# Fitting an antibody to the ribonuclease VapC

The site on VapC, a bacterial ribonuclease, poses a problem of mixed chemistry. Hydrophobic side chains lie among charged ones, and a loop presents backbone groups that can take hydrogen bonds. An antibody has to cover the greasy patches without leaving polar groups stranded.

Target sequence: MAFLFDTDAVSEALKRRPEPAYLEWLARVPRDEQYASAVTIGEMYRGAFRTDDRRHLVNIEERVLTTITVLPYDTAVARVYGDLHAQLGASNSLIADADLQIAATAVHHGLRLVTGNLKHFARVPGLLVERILAAVKTRP

Starting antibody Fv: VH: QVQLQQSGAELVKPGASVKLSCKASGYSFINDHMNWVRQRPEQGLEWIGWIHAKYGLIQYNEKFKGKATLTTDTSSSTAYMQLSRLTSEDSAVYFCARVNLADMDTYWGQGTLVTVSA VL: DIVMTQSPATLSVTPGDRVSLSCRASQSVDDFLHWYQQKSHESPRLLIKYASTRVSGIPSRFSGSGSGSDFTLSINSVEPEDVGVYYCQNGLVAPYTFGAGTKLELK

All structures and outcomes here come from computer prediction, and none has been tested in the laboratory. The prefixes H: and L: mark the antibody's heavy and light chains, and unprefixed residues belong to VapC. Numbering runs sequentially along each chain and follows no antibody scheme. Each round edits the current lead and is compared with it.

## The Gly126 loop and neighbouring helices

Round 1 changes H:histidine 33 to leucine in CDR-H1 and H:lysine 54 to serine in CDR-H2. The pair is predicted to be severely damaging. In the lead, H:His33 hydrogen-bonds to the Gly126 backbone and H:Lys54 forms a salt bridge with Asp83. Leucine's side chain cannot hydrogen-bond and serine has no charge, so either loss could explain why the variant finds no reliable placement.

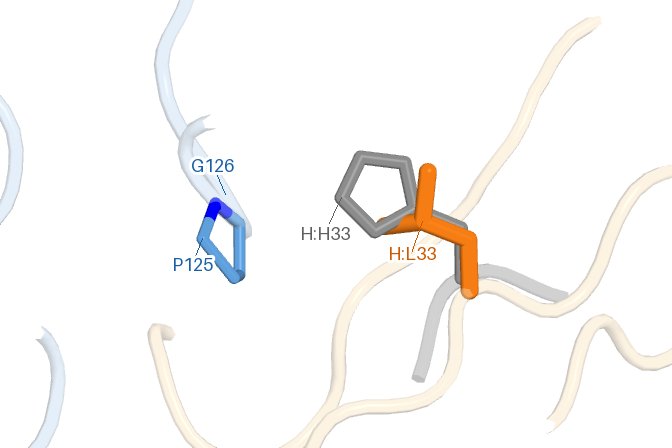
H:histidine 33 to leucine, overlaid on the lead's pose near Pro125 and Gly126, with the old side chain gray, the new one orange and target residues blue. Dashes in these pictures mark polar contacts in a single prediction; the text follows the consensus of the predictions, so the two can differ.

Round 2 takes H:asparagine 31 to serine in CDR-H1 and H:aspartate 103 to threonine in CDR-H3. The variant ranks far lower. H:Asn31 only grazes Gln87, while H:Asp103 rests against Ser91. These modest contacts do not explain why the modelled docking becomes uncertain.

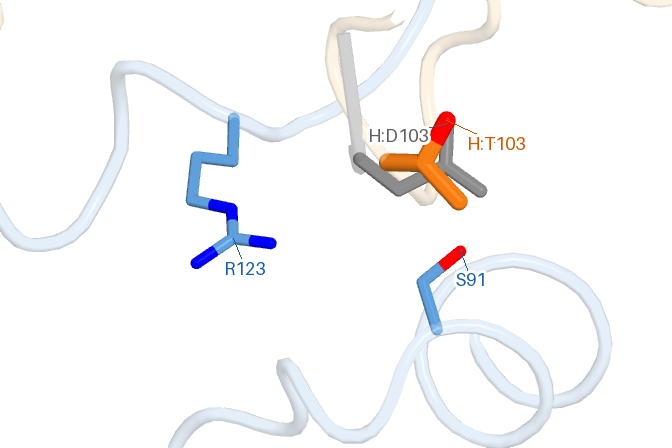
H:aspartate 103 to threonine, overlaid on the lead's pose beside Ser91 and Arg123.

In round 3, H:tyrosine 55 to tryptophan in CDR-H2 accompanies L:aspartate 30 to asparagine in CDR-L1. Together they are predicted to impair binding greatly, and no dependable complex emerges. H:Tyr55 lays its ring against Leu84 and Val107 and hydrogen-bonds to Asp83. Tryptophan is bulkier and lacks the hydroxyl, so it may not manage both jobs. The other edit removes a negative charge at the edge of Lys119.

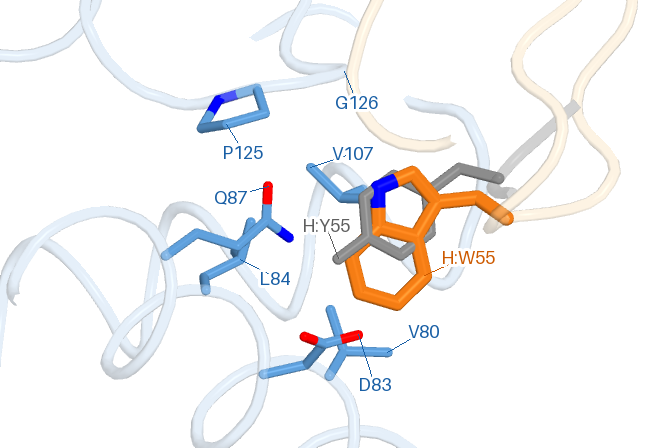
H:tyrosine 55 to tryptophan, with Asp83, Leu84 and Val107 among the surrounding residues.

Round 4 combines H:lysine 54 to leucine with H:leucine 101 to aspartate in CDR-H3. The modelled interface deteriorates sharply, leaving the antibody's position unresolved. The Asp83 salt bridge is no longer possible, and a carboxylate replaces the leucine lying against Arg123. Acid beside arginine sounds attractive, but arginine also offers a hydrocarbon stem, which may be what this position uses.

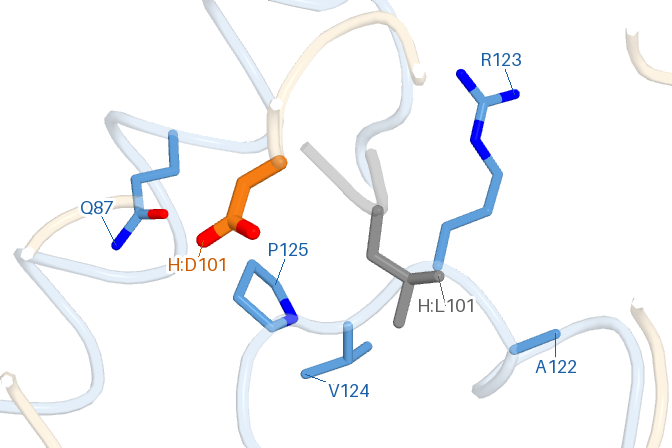
H:leucine 101 to aspartate, overlaid on the lead's pose near Arg123 and Pro125.

Round 5 tries H:tryptophan 50 to phenylalanine in CDR-H2 with L:glycine 91 to aspartate in CDR-L3. The result ranks much lower and has no trustworthy binding mode. H:Trp50 spans Gly126, Leu127 and Leu128, which a smaller ring might cover less well. L:Gly91 just brushes Ala122 and may have little room for a charged side chain.

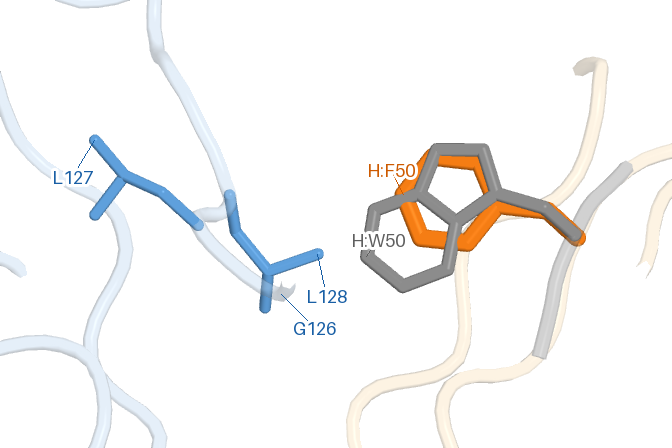
H:tryptophan 50 to phenylalanine, overlaid on the lead's pose along Gly126, Leu127 and Leu128.

## The surfaces around Val107 and Ser91

Round 6 changes H:leucine 57 to asparagine in CDR-H2 and L:leucine 92 to asparagine in CDR-L3. This is predicted to be highly damaging. H:Leu57 contacts Val107, and L:Leu92 sits against Leu118 and Lys119. Both nonpolar side chains become polar at once, and without a credible structure their effects cannot be separated. The starting antibody remains the lead.

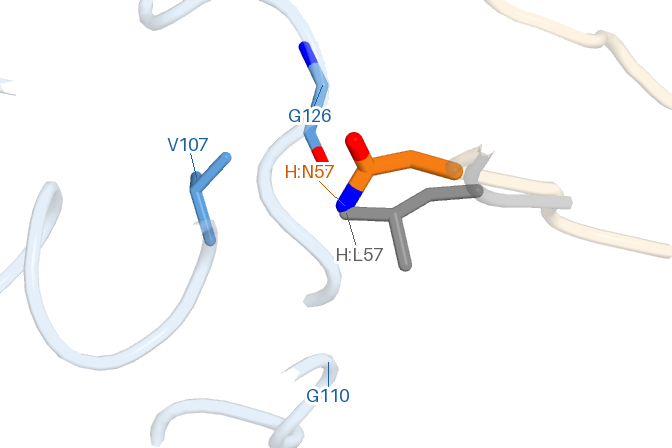
H:leucine 57 to asparagine, overlaid on the lead's pose near Val107, Gly110 and Gly126.

Round 7 pairs H:histidine 33 to aspartate with H:alanine 102 to proline in CDR-H3. The combination is predicted to be advantageous, and both edits enter the current lead. H:Asp33 keeps a hydrogen bond to the Gly126 backbone. H:Ala102 had backbone hydrogen bonds to Ser93 and Arg123, whereas proline nestles against those residues and also Leu88 and Ser91.

Nearby, H:Leu101 gains contact with Pro125, and H:Asp103 now hydrogen-bonds to Ser91. Proline's ring restricts the backbone and may hold CDR-H3 in a suitable shape, although the aspartate could also contribute.

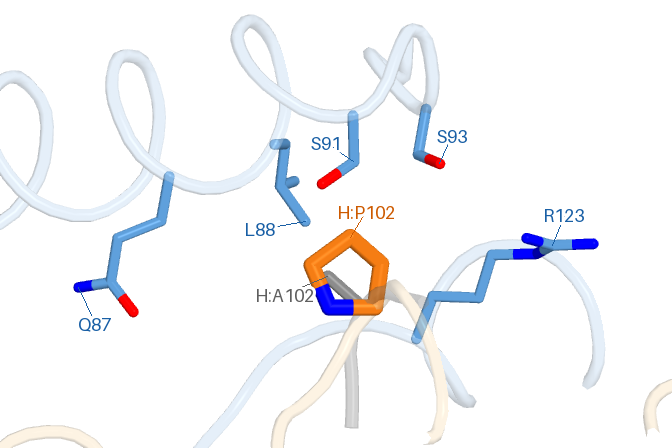
H:alanine 102 to proline among Gln87, Leu88, Ser91, Ser93 and Arg123.

Round 8 takes H:lysine 54 to arginine and H:tyrosine 55 to glycine. The variant ranks far below the new lead, with no convincing docked structure. Arginine preserves the charge facing Asp83, though with a different shape. Glycine removes the entire side chain that bonds to Asp83 and covers Val80, Leu84 and Val107, which seems the more disruptive change.

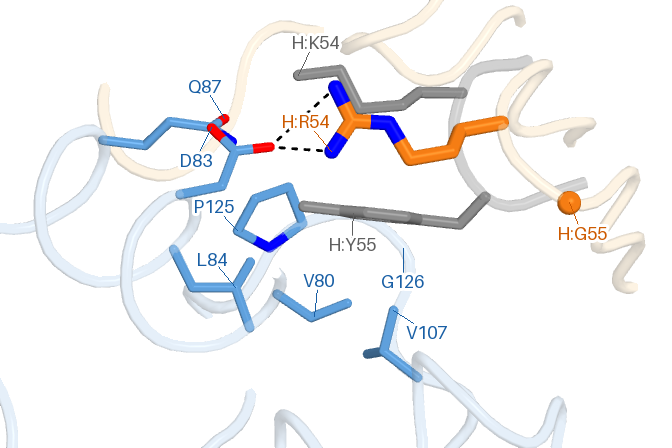
H:lysine 54 to arginine and H:tyrosine 55 to glycine near Val80, Asp83, Leu84 and Val107.

Round 9 makes the edits H:leucine 57 to isoleucine and H:aspartate 103 to asparagine. They are predicted to be tolerated, with about the same rank, so the lead is unchanged. Isoleucine keeps the Val107 contact and adds Gly110 and Leu128. Asparagine retains the hydrogen bond to Ser91, suggesting that this bond needs no charge. H:Tyr55 gains a hydrogen bond to Gln87 but leaves Val80, and H:Trp50 loses Leu127, so gains and losses may cancel.

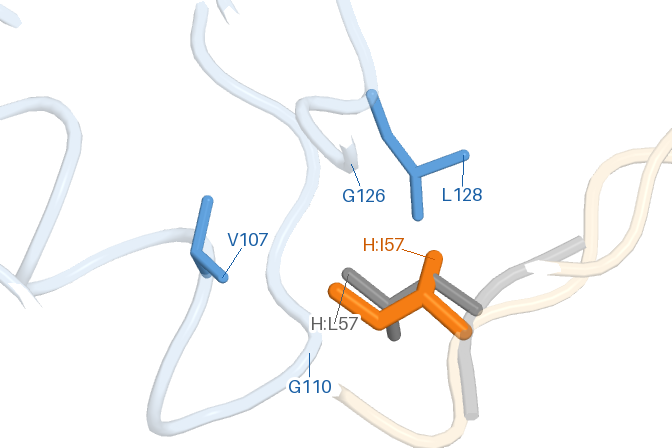
H:leucine 57 to isoleucine beside Val107, Gly110, Gly126 and Leu128.

## The Asp83 helix and the Lys119–Arg123 patch

In round 10, the edits are H:tyrosine 55 to asparagine and H:leucine 101 to methionine. The modelled interface deteriorates. Methionine preserves the contacts with Arg123 and Pro125. Asparagine still touches Val107 and finds a hydrogen bond to the Gly126 backbone, but gives up Val80, Leu84 and the bond to Asp83. H:Leu57 also shifts from Val107 to Leu128. The new bond apparently does not repay what is lost.

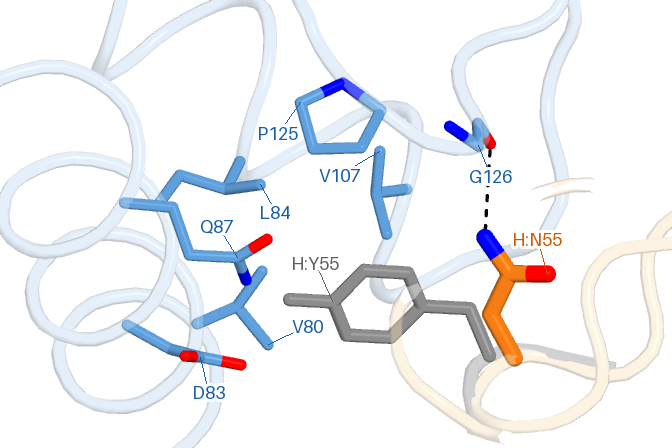
H:tyrosine 55 to asparagine, with Val80, Asp83, Leu84, Val107 and Gly126 nearby.

Round 11 joins H:tyrosine 55 to lysine with L:alanine 94 to valine in CDR-L3. Predicted binding is strongly impaired, and the complex cannot be placed with confidence. Lysine could in principle pair with Asp83, but a flexible, charged chain is probably a poor cover for the adjacent hydrophobic residues. Valine adds bulk where L:Ala94 only skims Arg131.

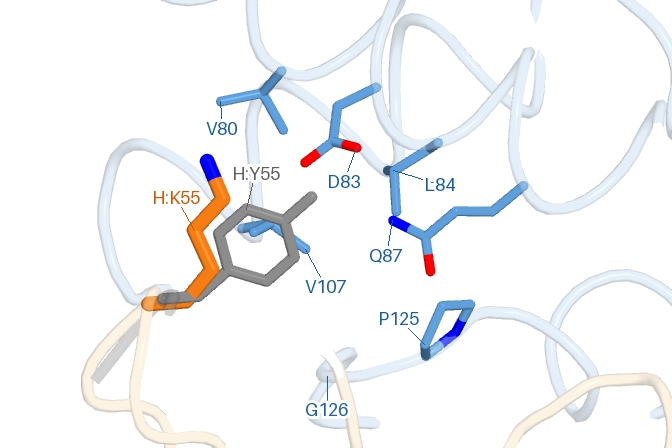
H:tyrosine 55 to lysine, overlaid on the lead's pose near Asp83, Leu84 and Val107.

Round 12 tests H:tyrosine 55 to tryptophan alongside L:phenylalanine 32 to glycine in CDR-L1. The design ranks far lower, and its docking is uncertain. Besides losing the tyrosine hydroxyl, it deletes the ring that lies across Lys119, Ala122 and Arg123. Tryptophan has now appeared in two much poorer variants, though each carries another edit.

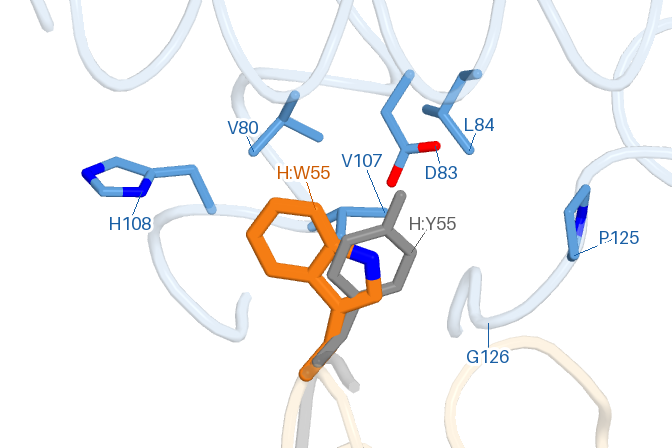
H:tyrosine 55 to tryptophan, overlaid on the lead's pose near Val80, Asp83, Val107 and His108.

## CDR-H2 and the light-chain loops

Round 13 changes H:leucine 57 to asparagine and L:tyrosine 50 to phenylalanine in CDR-L2. The modelled interface improves, and the current lead takes up both edits. Where leucine simply leaned on Val107, asparagine hydrogen-bonds to the backbones of Val107 and Gly126. Its amide can both donate and accept, which suits exposed main chain. L:Phe50 stays against Arg123. The tyrosine's hydrogen bond to that residue, present at the start, was already absent from the preceding lead.

Elsewhere, H:Asn31 settles against Gln87, and H:Pro102 trades Ser91 for contact with Pro125 and a backbone hydrogen bond to Arg123. H:Tyr55 loses Leu84, and H:Leu101 loses Pro125. The same asparagine edit appears in round 6, which casts suspicion on the loss of L:Leu92 there, although the leads also differ.

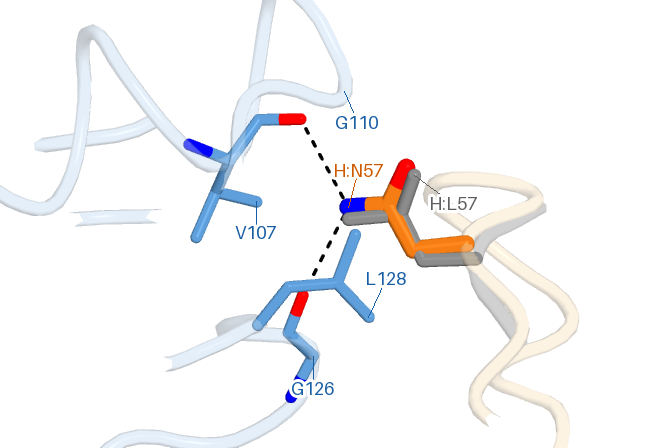
H:leucine 57 to asparagine near Val107, Gly110, Gly126 and Leu128.

Round 14 brings H:tyrosine 55 to leucine together with L:valine 93 to leucine in CDR-L3. A large loss is predicted. H:Leu55 keeps Val107 but loses Val80 and cannot bond to Asp83. L:Leu93 retains Leu118 and Arg131 but loses Val129. The H:Asn31 contact with Gln87 and the H:Asp33 bond to Gly126 also disappear. Hydrophobic character alone does not seem sufficient for this pair of positions.

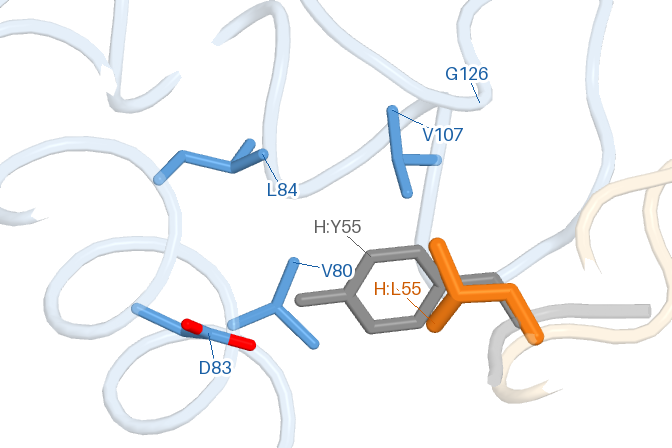
H:tyrosine 55 to leucine beside Val80, Asp83, Leu84 and Val107.

For round 15, the edits are H:histidine 52 to tyrosine in CDR-H2 and L:phenylalanine 32 to arginine. They are predicted to be very damaging and yield no reliable complex. H:His52 fits against Pro125 and Gly126, where a larger ring may crowd the loop. Arginine puts positive charge where phenylalanine lay against Lys119 and Arg123, inviting repulsion.

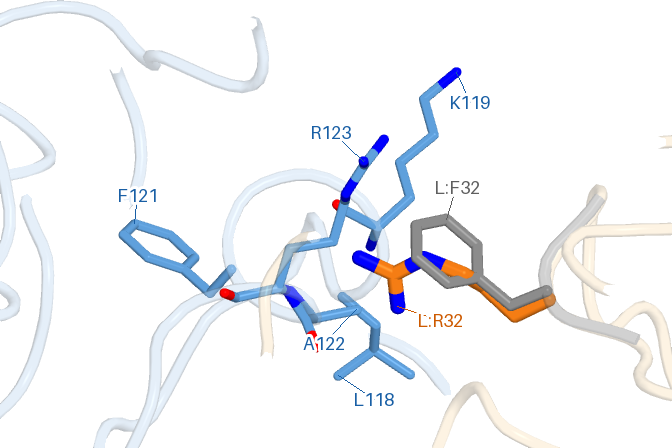
L:phenylalanine 32 to arginine, overlaid on the lead's pose near Lys119, Ala122 and Arg123.

Round 16 changes H:asparagine 31 to leucine and H:asparagine 57 to leucine. The variant ranks lower. H:Leu31 makes only glancing contact with Gln87, and H:Leu57 replaces the backbone hydrogen bonds with packing against Val107 and Gly110. H:Tyr55 regains Leu84, but H:Asp33 loses its bond to Gly126. This fits a preference for polar partners along the target backbone, without isolating either edit.

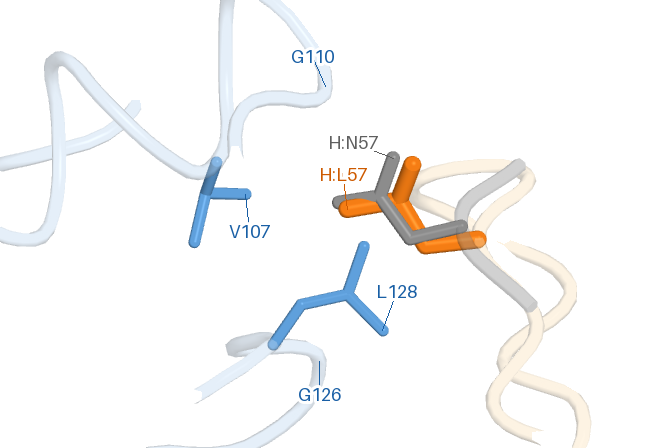
H:asparagine 57 to leucine near Val107, Gly110, Gly126 and Leu128.

## What VapC asks of a binder

The best design is the lead from round 13, carrying H:Asp33, H:Asn57, H:Pro102 and L:Phe50. It ranks far above the starting antibody, and its interface is predicted with confidence.

Final antibody Fv: VH: QVQLQQSGAELVKPGASVKLSCKASGYSFINDDMNWVRQRPEQGLEWIGWIHAKYGNIQYNEKFKGKATLTTDTSSSTAYMQLSRLTSEDSAVYFCARVNLPDMDTYWGQGTLVTVSA VL: DIVMTQSPATLSVTPGDRVSLSCRASQSVDDFLHWYQQKSHESPRLLIKFASTRVSGIPSRFSGSGSGSDFTLSINSVEPEDVGVYYCQNGLVAPYTFGAGTKLELK

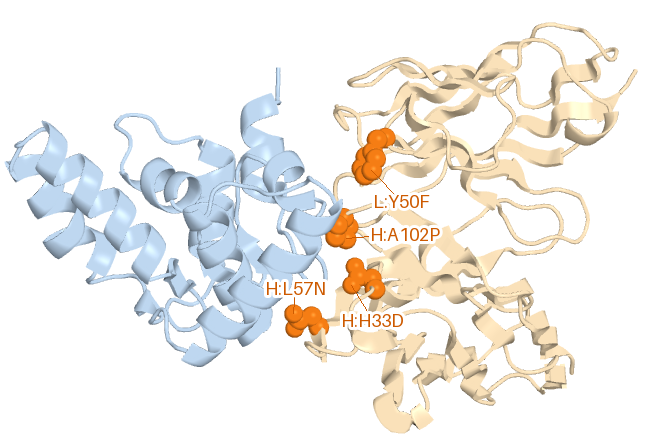
The whole final complex, with VapC pale blue, the antibody pale orange and side chains that differ from the start as orange spheres.

Because the edits come in pairs, preferences at single positions are inferences. Along the Gly126 loop, the predictions favor hydrogen-bonding side chains at H:33 and H:57, supported by the rings of H:Trp50 and H:His52. At Asp83, they favor H:Lys54 for its charge and H:Tyr55 for combining a hydrogen bond with hydrophobic cover. Every variant that replaces either one ranks lower.

In CDR-H3, the favored arrangement is a nonpolar residue at H:101, proline at H:102, and aspartate or asparagine at H:103 to bond with Ser91. On the light chain, it is aromatic rings at L:32 and L:50 against Arg123, with L:Leu92 and L:Val93 covering Leu118. Framework residue H:Lys65 lies near the like-charged Arg112, a possible liability that remains untested.

The predictions argue against stripping away or enlarging the contacting rings, putting positive charge at L:32 or an acid at H:101, and exchanging backbone hydrogen bonds for hydrophobic bulk.